# Reading an Antibody Interface on RlpA, Swap by Swap

The binder covers a surface rich in arginine, with a tyrosine near its middle and a patch of small and greasy residues at one edge. It belongs to RlpA, an endolytic peptidoglycan transglycosylase, one of the bacterial enzymes that cut the sugar strands of the cell wall. The binder is an antibody Fv, a heavy-chain and a light-chain variable domain. Everything here, structures and outcomes alike, is computed: each effect comes from comparing how a structure prediction model scores the interfaces, not from a measurement.

Target sequence: MKRCFLPLLLVSLLAGCAGSNMTGSGTGATERGNATYYAQRYGGRLTASGERLDLSAMTAAHRTLPFGTRVRVTRQDTGRQVTVRINDRGPYGRGRIIDLTPAAARRIGLIQAGVAPVSIEVVGQR

Starting binder, heavy chain then light chain: VH: DVQLQQSGAELVRPGASVKLSCKASGYTFTKLIVHWVKQTPVHGLEWIGAILTDNGYSAYSQKFKGKATKTADKSSSTAYMELRSLTSEDSAVYYCTISNIDDDLSDYWGQGTLVTVSS VL: DIVMTQSPKSMSMSVGERVTLSCKASENVFIFLSWYQQKPEQSPKLLIYGISNRFTGVPDRFTGSGSATDFTLTLSSVQAEDLADYYCGQDFNPPETFGAGTKLELK

Backbone model:
Amino acid sequence: MKRCFLPLLLVSLLAGCAGSNMTGSGTGATERGNATYYAQRYGGRLTASGERLDLSAMTAAHRTLPFGTRVRVTRQDTGRQVTVRINDRGPYGRGRIIDLTPAAARRIGLIQAGVAPVSIEVVGQR
Amino acid sequence: DVQLQQSGAELVRPGASVKLSCKASGYTFTKLIVHWVKQTPVHGLEWIGAILTDNGYSAYSQKFKGKATKTADKSSSTAYMELRSLTSEDSAVYYCTISNIDDDLSDYWGQGTLVTVSS
Amino acid sequence: DIVMTQSPKSMSMSVGERVTLSCKASENVFIFLSWYQQKPEQSPKLLIYGISNRFTGVPDRFTGSGSATDFTLTLSSVQAEDLADYYCGQDFNPPETFGAGTKLELK
């Protein structure tokens, strides 16, 4: 299997698809990578979309997806899912493709884990 | 191999601005995330922020908001950081370093740019 | 912001001695802890990522350990070429932050 994600316990050496890439476009497009979440102290800051960050909303940051895009986030290790709307840019750290609000992260048990492998699937546009 | 070539040392007066450059080669520029790091003897390494080279969106450490502005020019594969309203506290070595969207385990740093702010 | 506290600020050692450097985070950083080495007049170089994984080409005398908020870099037998500043850093949540560094000097 091509190593697109290895920030954690493994030595990362990749051929071809080294990072995360969105496969397809529009509804049904998918991407694999790691998810993290916003720290509580960032509530109320302006997001890249111009909205204030509401840590209780089902929203997320993504590097490239248009604002308003809805994605289903599935933890690959547990199968738990949450659907979020993209309203911010990032994450900027290594190996991560999406930052969730704490509310969304709780839905998939991410608060305790800190980081988890996910797939994201575009399920709509605003 | 990715190579990051930074612009040369700067000697500037208080109150001026300076624009530092970091030219990337050896990889697709729009797949890089460019980070800027300040280093002084007193404070060590301080993260300034990062820029997504594909769309220009940036994150900044709160300390550097208003001080630093980052941009990226796809046509020249060059990231820039402008420091404004310089004071002696801005005297430092400034590094660019990258994350690669496709390969999250990499360790590429520019050679650093010395900025000296003197009256 | 997550504060990274390193100790000691500096130490002098003889070649062959065991050295232990400490790094403490103000909050849980999970696995997002790295160690960097910086020799005089050089850029920082990644030594350890993910708490304990040696980066490519790093000698096995360097060992990272710890968890949550308390982390350690150990050199089992210091060599002359290990004269450098050592930084820990976290990238769990922005802003990325570094410790103030530990300067390793040889006697």
């Amino acid at each position: 299997m091509k190593r697109c994600f290895l920030p954690l316990l493994l030595v990362s050496l990749l051929a071809g698809c080294a990072g995360s890439n969105m496969t397809g476009s529009g509804t049904g497009a998918t991407e694999r990578g790691n998810a993290t979440y916003y720290a509580q102290r960032y509530g109320g800051r302006l997001t890249a979309s111009g909205e204030r960050l509401d840590l209780s909303a089902m929203t997320a940051a993504h590097r490239t997806l248009p604002f308003g895009t809805r994605v289903r986030v599935t933890r690959q290790d547990t199968g738990r899912q949450v659907t979020v709307r993209i309203n911010d840019r990032g994450p900027y750290g290594r190996g991560r493709i999406i930052d969730l609000t704490p509310a969304a992260a709780r839905r998939i048990g991410l608060i305790q884990a800190g980081v988890a492998p996910v797939s994201i699937e575009v399920v709509g546009q605003r | 191999d990715v190579q990051l070539q930074q612009s040369g040392a700067e000697l500037v007066r208080p109150g001026a601005s300076v624009k530092l450059s970091c030219k990337a080669s050896g990889y697709t520029f729009t797949k890089l995330i460019v980070h800027w790091v300040k280093q002084t003897p007193v404070h060590g390494l301080e993260w300034i922020g990062a820029i997504l080279t594909d769309n220009g969106y940036s994150a900044y450490s709160q300390k550097f908001k208003g001080k630093a502005t980052k941009t990226a020019d796809k046509s020249s594969s060059t990231a820039y950081m402008e420091l404004r309203s310089l004071t002696s506290e801005d005297s430092a070595v400034y590094y660019c370093t990258i994350s690669n969207i496709d390969d999250d385990l990499s360790d590429y740093w520019g050679q650093g740019t010395l900025v000296t702010v003197s009256s | 912001d997550i504060v990274m506290t390193q100790s000691p600020k500096s130490m002098s050692m003889s070649v062959g001695e065991r050295v232990t450097l400490s790094c403490k985070a103000s909050e849980n950083v999970f696995i997002f802890l790295s160690w960097y080495q910086q020799k005089p007049e050089q850029s920082p170089k990644l030594l350890i990522y993910g708490i304990s994984n040696r980066f490519t080409g790093v000698p096995d005398r360097f060992t990272g350990s710890g968890s949550a908020t308390d982390f350690t870099l150990t050199l089992s037998s210091v060599q002359a070429e290990d004269l450098a500043d050592y930084y820990c850093g976290q990238d769990f949540n922005p802003p990325e932050t570094f410790g103030a560094g530990t300067k390793l000097e040889l006697k």

Residues are numbered sequentially along each chain shown, not by an antibody scheme.

In the starting model, the heavy chain sits over target R63, R89 and Y92. Its I33, A50, L52 and A59 lie against Y92, while Y57 rests on A48, F67 and R89. The light chain takes the other side: F30, I31 and F32 meet the stretch from A113 to V115, and D91 pairs its negative charge with target R96. Each variant below is compared with the parent, the best design so far.

## 1. Heavy-chain L52I with light-chain G50L

Heavy-chain L52, in CDR-H2, lies against target R63 and Y92. Light-chain G50, in CDR-L2, has no steady target contact. Swap in both and the binder is predicted to end up binding about as well as the parent, which stays in place.

I52 keeps both of L52's contacts, and L50 still finds none. The pose shifts: light-chain F92 leaves Y37 and G114, while heavy-chain D104 gains a hydrogen bond to the backbone of G95. Isoleucine is probably tolerated because it is as greasy as leucine and much the same size.

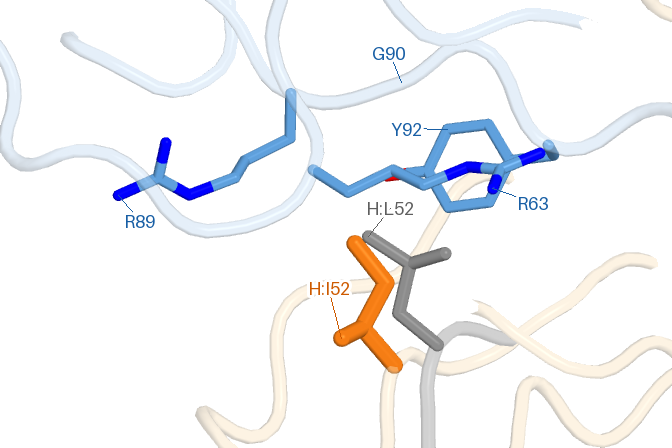
Heavy-chain L52I, with the old side chain in gray, the new one in orange and target residues R63, R89, G90 and Y92 in blue. Each close-up shows one of several predicted models, with close polar atoms joined by dashes; the discussion ignores those that don't recur across predictions.

## 2. Heavy-chain L52K with light-chain F32I

The same heavy-chain L52 is swapped again, now alongside light-chain F32, a CDR-L1 ring that rests on target T36, R96 and V115. L52K/F32I was evaluated for its effect on binding, and the predicted call is strongly unfavorable. The parent is unchanged.

The model finds no arrangement it trusts, so the new contacts can't be read. One likely problem is that K52 brings a positive charge close to the target's own positive R63. F32I also trims an aromatic contact, and the pair can't be separated.

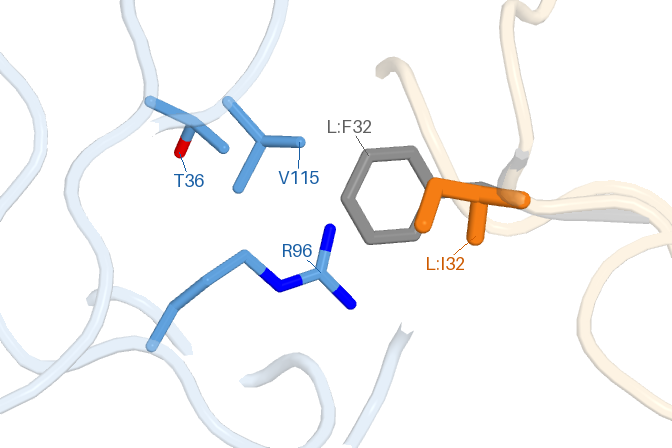
Light-chain F32I, laid onto the earlier design's pose, near target T36, R96 and V115.

## 3. Heavy-chain Y57E with light-chain N93K

Heavy-chain Y57, in CDR-H2, spreads over target A48, F67 and R89. Light-chain N93, in CDR-L3, lies against A39. What the Y57E/N93K variant does to binding, relative to the parent, is predicted to be a large reduction, so the parent stays.

Again no dependable pose emerges. Glutamate could in principle pair with R89, but it has no ring to cover F67, and that loss may matter more. Whether K93 does any harm is left open.

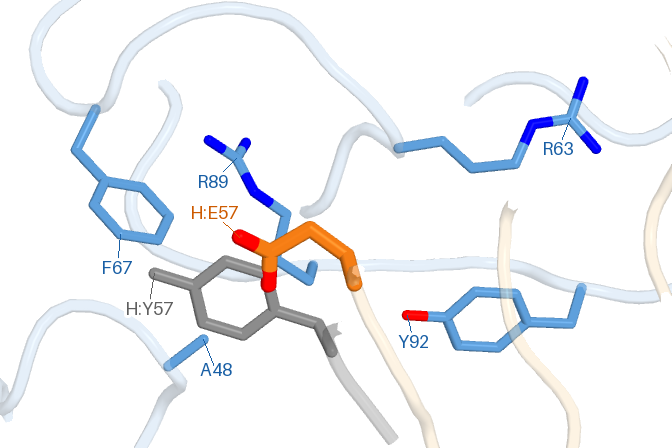
Heavy-chain Y57E near target A48, R63, F67, R89 and Y92.

## 4. Heavy-chain S99E with heavy-chain D104W

Both positions are in CDR-H3. S99 makes only glancing contact with target Y92 and R94, and D104 has no steady contact. The S99E/D104W variant's affinity for the target is estimated to be far lower than the parent's, and the parent is kept.

The model can't place this loop with confidence. The contacts don't explain the drop, especially as a negative E99 might have been expected to suit R94. The bulk of W104 is a possible cause, but not an isolated one.

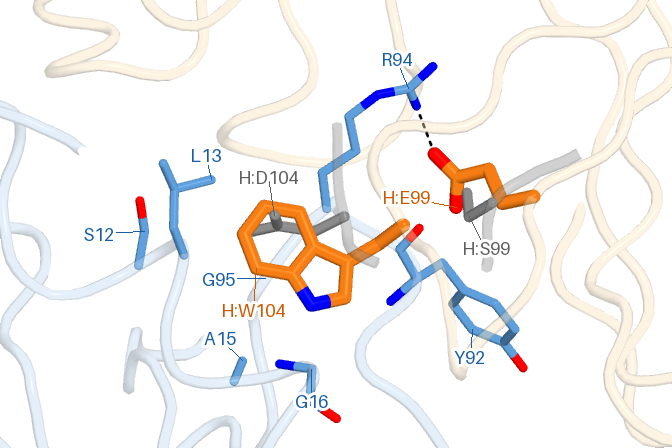
Heavy-chain S99E and D104W near target S12, L13, A15, G16, Y92, R94 and G95.

## 5. Heavy-chain I98E with light-chain F30T

Heavy-chain I98, in CDR-H3, has no steady target contact. Light-chain F30, in CDR-L1, lies against target A113 and G114. Swap in both and the binder is expected to bind much like the parent, which carries on.

E98 remains without a contact, and the smaller T30 keeps only G114. As the pose shifts, light-chain F92 loses its backbone hydrogen bond to R96 and its contact with G114. Heavy-chain H35 now meets Y92, and I101 meets R63. These gains and losses may roughly cancel.

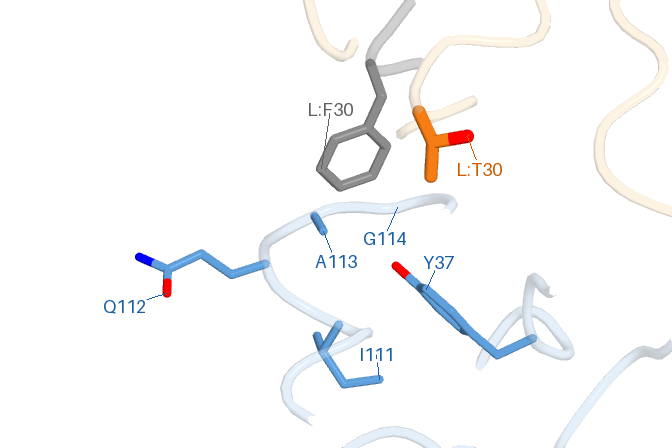
Light-chain F30T near target Y37, I111, Q112, A113 and G114.

## 6. Heavy-chain Y57L with heavy-chain D104W

Y57 is the CDR-H2 ring over target A48, F67 and R89, and D104 is the CDR-H3 residue without a steady contact. Y57L/D104W was evaluated for its effect on binding, and the predicted call is strongly unfavorable. The parent holds.

No trustworthy pose comes out. Leucine is greasy but has no aromatic ring, so grease alone may not replace Y57. W104 is present here too, so the blame can't be assigned.

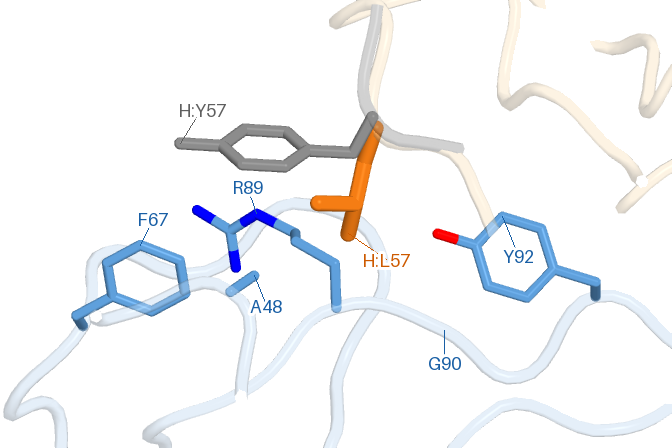
Heavy-chain Y57L, laid onto the earlier design's pose, near target A48, F67, R89, G90 and Y92.

## 7. Heavy-chain S106R with light-chain F30Y

Heavy-chain S106, in CDR-H3, makes a hydrogen bond to target R94 through its own backbone. Light-chain F30 rests on A113 and G114. What the S106R/F30Y variant does to binding, relative to the parent, is predicted to be a reduction. The parent remains.

Y30 keeps both old contacts and adds a hydrogen bond to Y37. R106, however, only grazes R94, and light-chain D91 loses its salt bridge with R96. Placing one arginine beside another probably doesn't help, since like charges repel.

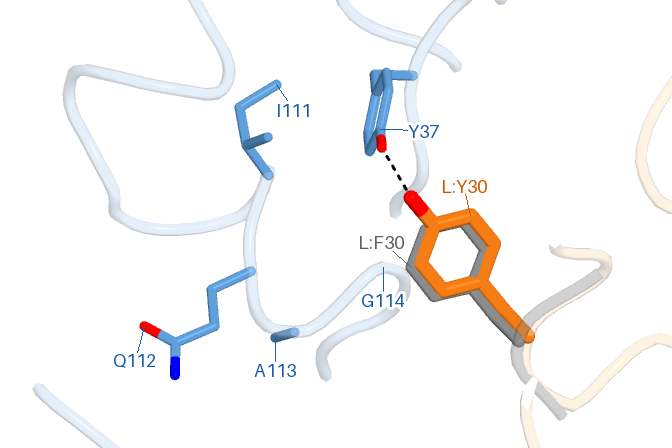
Light-chain F30Y, with the old binder laid onto the new pose, near target Y37, I111, Q112, A113 and G114.

## 8. Heavy-chain I33W with heavy-chain S106W

Heavy-chain I33, in CDR-H1, lies against target R63 and Y92, and S106 offers its backbone hydrogen bond to R94. The I33W/S106W variant's affinity for the target is estimated to be far lower than the parent's. The parent stays.

The prediction gives no reliable pose. Both swaps put a much larger side chain where a small or medium one sat, and the interface may have no room for them. Which one costs more is unknown.

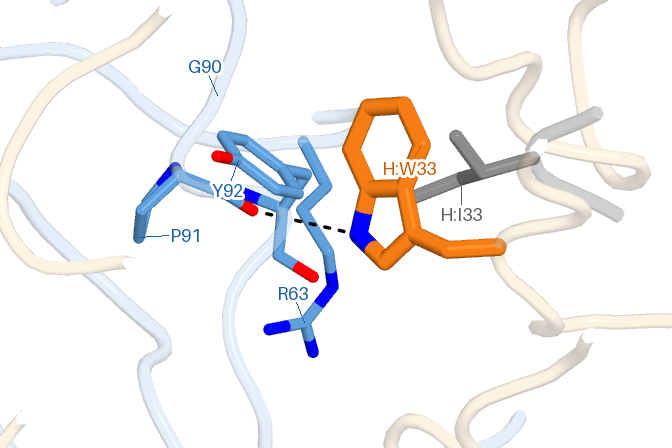
Heavy-chain I33W near target R63, G90, P91 and Y92.

## 9. Heavy-chain Y57Q with heavy-chain D103H

Y57 covers target A48, F67 and R89. D103, in CDR-H3, sits against A18. Swap in both and the binder is predicted to end up far weaker, leaving the parent as it was.

Once more the new contacts can't be read with confidence. Q57 is polar and has no ring, which is a plausible reason for trouble beside F67. The part played by H103 is unclear.

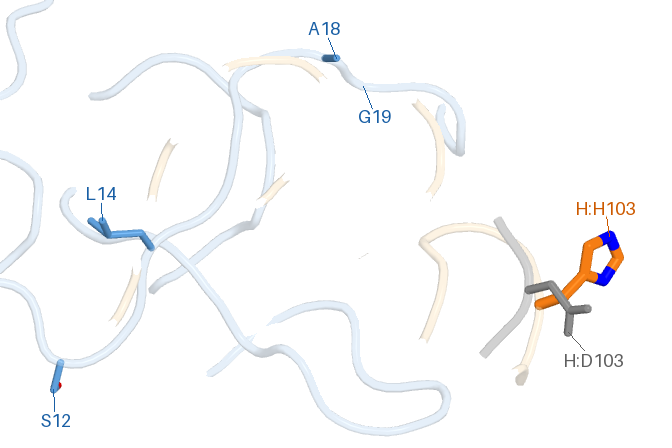
Heavy-chain D103H near target S12, L14, A18 and G19.

## 10. Heavy-chain D102E with heavy-chain D103L

These CDR-H3 neighbors sit near one edge of the interface: D102 just grazes target N21, and D103 lies against A18. D102E/D103L was evaluated for its effect on binding, and the predicted call is favorable. This variant becomes the new parent.

E102 now has light contact with A18, G19 and N21, while L103 has no steady contact. The pose shifts, and light-chain F92 leaves G114. These contacts don't account for the gain, and the two swaps were not tested apart.

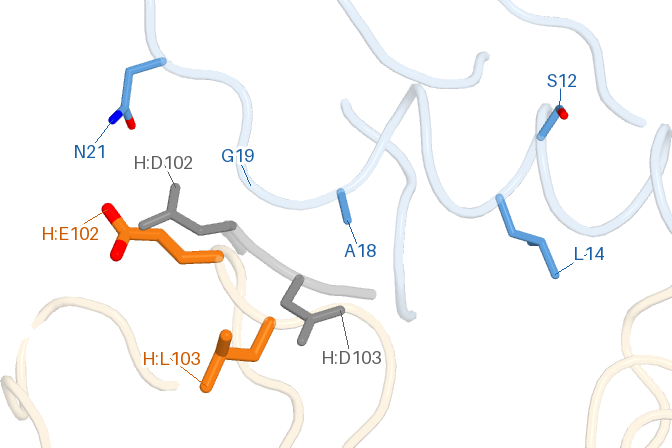
Heavy-chain D102E and D103L near target S12, L14, A18, G19 and N21.

## 11. Heavy-chain Y57R with light-chain D91N

In the new parent, Y57 still covers target A48, F67 and R89. Light-chain D91, in CDR-L3, holds R96 with both a salt bridge and a backbone hydrogen bond. What the Y57R/D91N variant does to binding, relative to the parent, is predicted to be a large reduction. The parent is retained.

The model settles on no convincing pose. Asparagine is neutral, so it can't form D91's salt bridge with R96, which is a likely part of the loss. Y57R changes at the same time, so the shares are unknown.

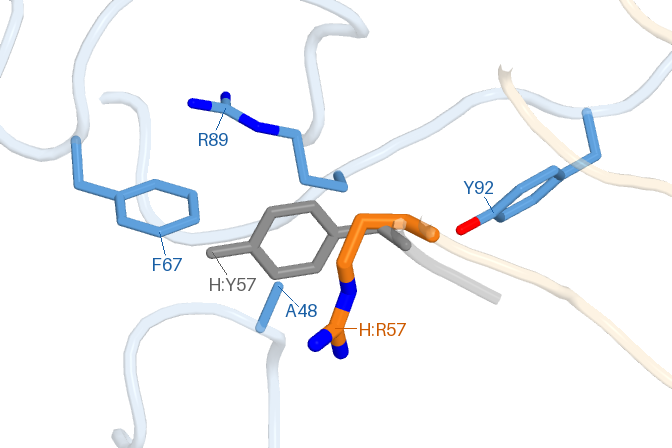
Heavy-chain Y57R near target A48, F67, R89 and Y92.

## 12. Heavy-chain I33Y with light-chain I31Y

Heavy-chain I33 touches target R63 and Y92, and light-chain I31, in CDR-L1, touches V115. The I33Y/I31Y variant's affinity for the target is estimated to be far lower than the parent's, so the parent continues.

No pose can be trusted here. Tyrosine is bulkier and more polar than isoleucine, and both sites may be too snug or too greasy for it. The swaps came together, so neither can be singled out.

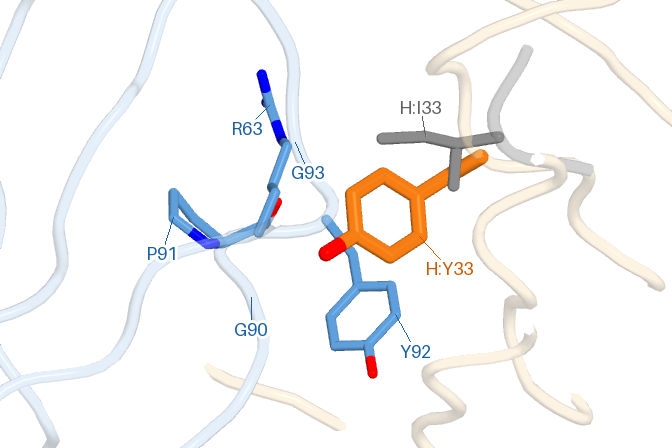
Heavy-chain I33Y, laid onto the earlier design's pose, near target R63, G90, P91, Y92 and G93.

## 13. Heavy-chain L52F with heavy-chain E102S

In this parent, L52 lies against target R63, R89 and Y92, and E102 lightly meets A18, G19 and N21. Swap in both and the binder is expected to be far weaker. The parent does not change.

The pose is again too uncertain to read. Phenylalanine is greasy like leucine but larger, so size is a reasonable suspect at position 52. E102S also undoes one of the parent's own swaps, and its effect can't be split off.

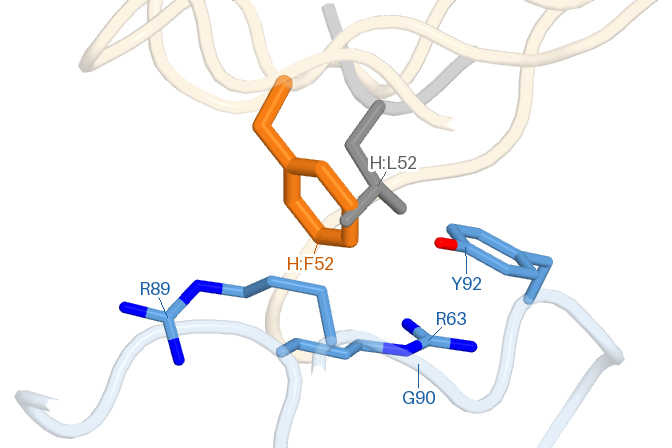
Heavy-chain L52F near target R63, R89, G90 and Y92.

## 14. Heavy-chain S99Y with light-chain N93K

In the parent, heavy-chain S99 makes a hydrogen bond to the backbone of target Y92. Light-chain N93 bonds to the backbone of Y37 and lies against A39 and Y42. S99Y/N93K was evaluated for its effect on binding, and the predicted call is favorable. It becomes the new parent.

Y99 now covers G93 and R94 and bonds to the backbone of G95. K93 keeps its bond to Y37. Heavy-chain D107 gains a salt bridge with R94, while the S106 backbone bond to R94 and a light-chain E27 salt bridge with R41 disappear. The larger tyrosine probably helps by covering more of the target, though K93 may contribute.

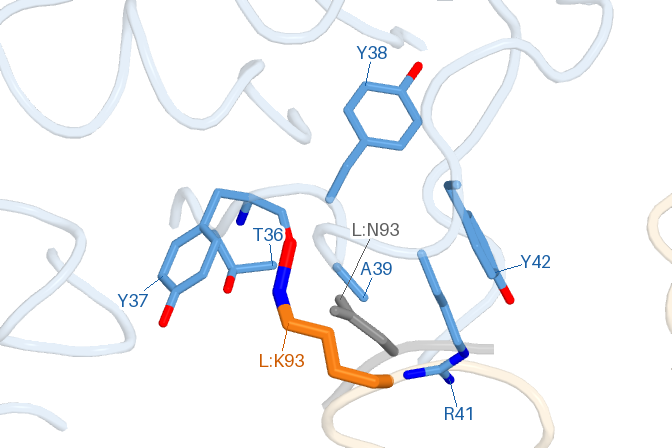
Light-chain N93K near target T36, Y37, Y38, A39, R41 and Y42.

## 15. Heavy-chain Y57L with heavy-chain Y99P

Y57 covers target A48, F67 and R89. The newly gained Y99 covers G93 and R94 and bonds to the backbone of G95. What the Y57L/Y99P variant does to binding, relative to the parent, is predicted to be a large reduction. The parent stands.

No firm pose is available. Both swaps remove an aromatic ring from the interface, and proline can't replace Y99's side-chain hydrogen bond. Either loss could be the main one.

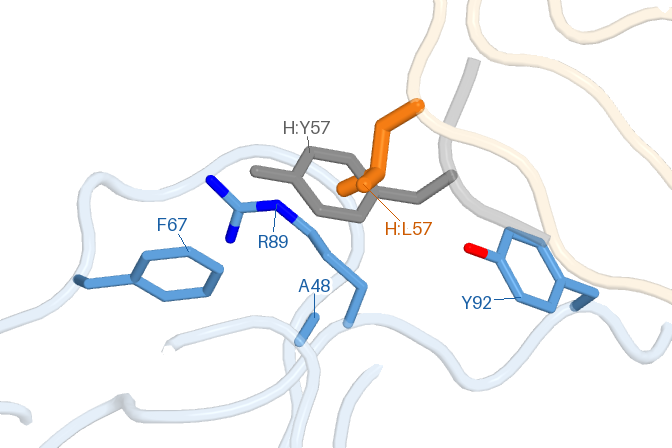
Heavy-chain Y57L near target A48, F67, R89 and Y92.

## 16. Heavy-chain N55D with heavy-chain D107T

N55, in CDR-H2, makes a hydrogen bond to the backbone of target R63. D107, in CDR-H3, forms the salt bridge with R94. The N55D/D107T variant's affinity for the target is estimated to be lower than the parent's, and the parent is kept.

D55 gives up the R63 bond for a salt bridge with R89, and T107 holds R94 by a hydrogen bond alone. Losing the negative charge opposite R94 may outweigh the new pairing at R89, but the two effects are not separated.

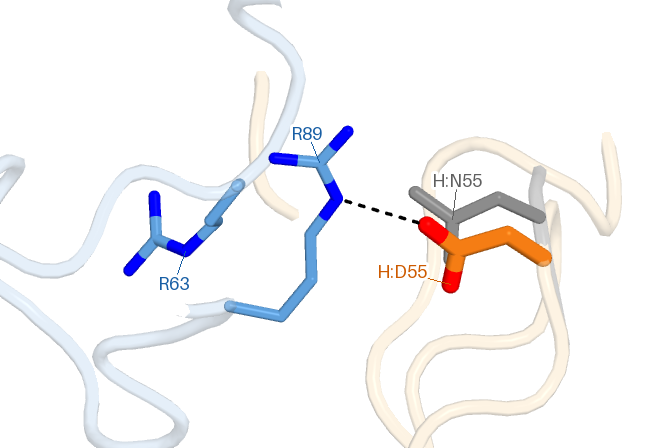
Heavy-chain N55D near target R63 and R89.

## 17. Heavy-chain S58T with heavy-chain Y99N

S58, in CDR-H2, makes a backbone hydrogen bond to target Y92, and Y99 covers G93 and R94 while bonding to the backbone of G95. Swap in both and the binder is predicted to end up weaker. The parent is not replaced.

T58 only brushes Y92. N99 bonds to the backbone of Y92 and still meets R94, but it no longer reaches G93 or G95, and light-chain F92 loses Y37. Asparagine is smaller than tyrosine and probably covers too little.

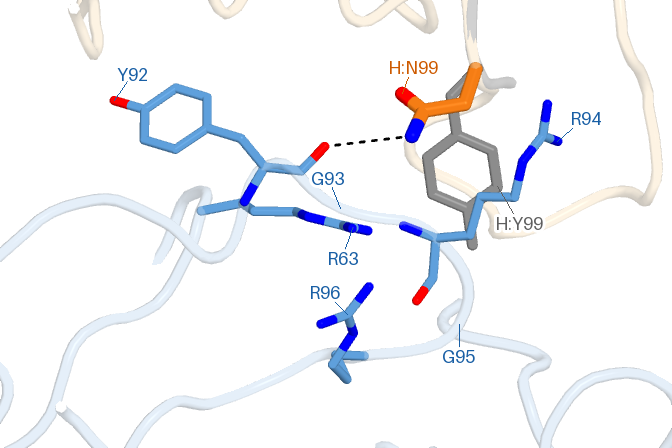
Heavy-chain Y99N near target R63, Y92, G93, R94, G95 and R96.

## The best design

The overall best is the parent from variant 14, carrying heavy-chain S99Y, D102E and D103L and light-chain N93K. It is predicted to bind far better than the starting design.

Final binder, heavy chain then light chain: VH: DVQLQQSGAELVRPGASVKLSCKASGYTFTKLIVHWVKQTPVHGLEWIGAILTDNGYSAYSQKFKGKATKTADKSSSTAYMELRSLTSEDSAVYYCTIYNIELDLSDYWGQGTLVTVSS VL: DIVMTQSPKSMSMSVGERVTLSCKASENVFIFLSWYQQKPEQSPKLLIYGISNRFTGVPDRFTGSGSATDFTLTLSSVQAEDLADYYCGQDFKPPETFGAGTKLELK

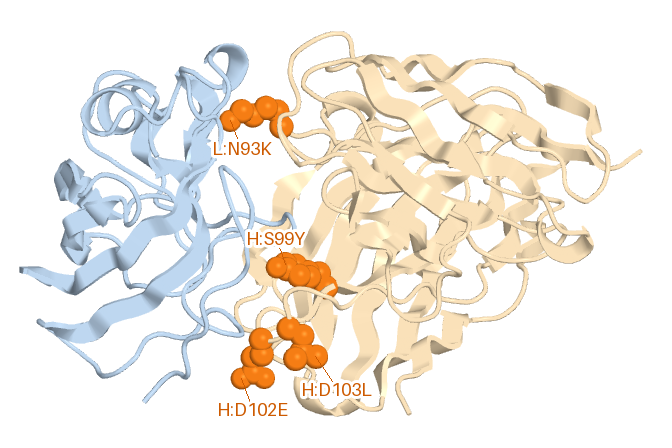
The whole final complex, with the target in pale blue, the binder in pale orange and the side chains that differ from the start as orange spheres.

## What this target wants from a binder

The predictions favor an aromatic ring at heavy-chain 57, over target A48, F67 and R89. Glutamate, leucine, glutamine and arginine all coincide with large losses there, though always beside a second swap. Around target R63 and Y92, they favor medium-sized greasy residues: isoleucine at 33, and leucine or isoleucine at 52. Larger or charged replacements are best avoided.

At heavy-chain 99, tyrosine looks best for covering G93 and R94; glutamate, proline and asparagine all sit in weaker variants. Facing the arginines, negative charge appears useful at heavy-chain 107 and light-chain 91, while arginine or tryptophan at heavy-chain 106 is a poor bet.

On the light chain, position 30 seems forgiving, since threonine there comes at no predicted cost. Lysine at 93 is acceptable in the right company: it appears in both a failed variant and the best one. Glutamate at 102 and leucine at 103 are worth keeping as a pair, even though their contacts don't show why. Tryptophan at heavy-chain 104 appears only in much weaker variants, and is best left out until it is tested alone.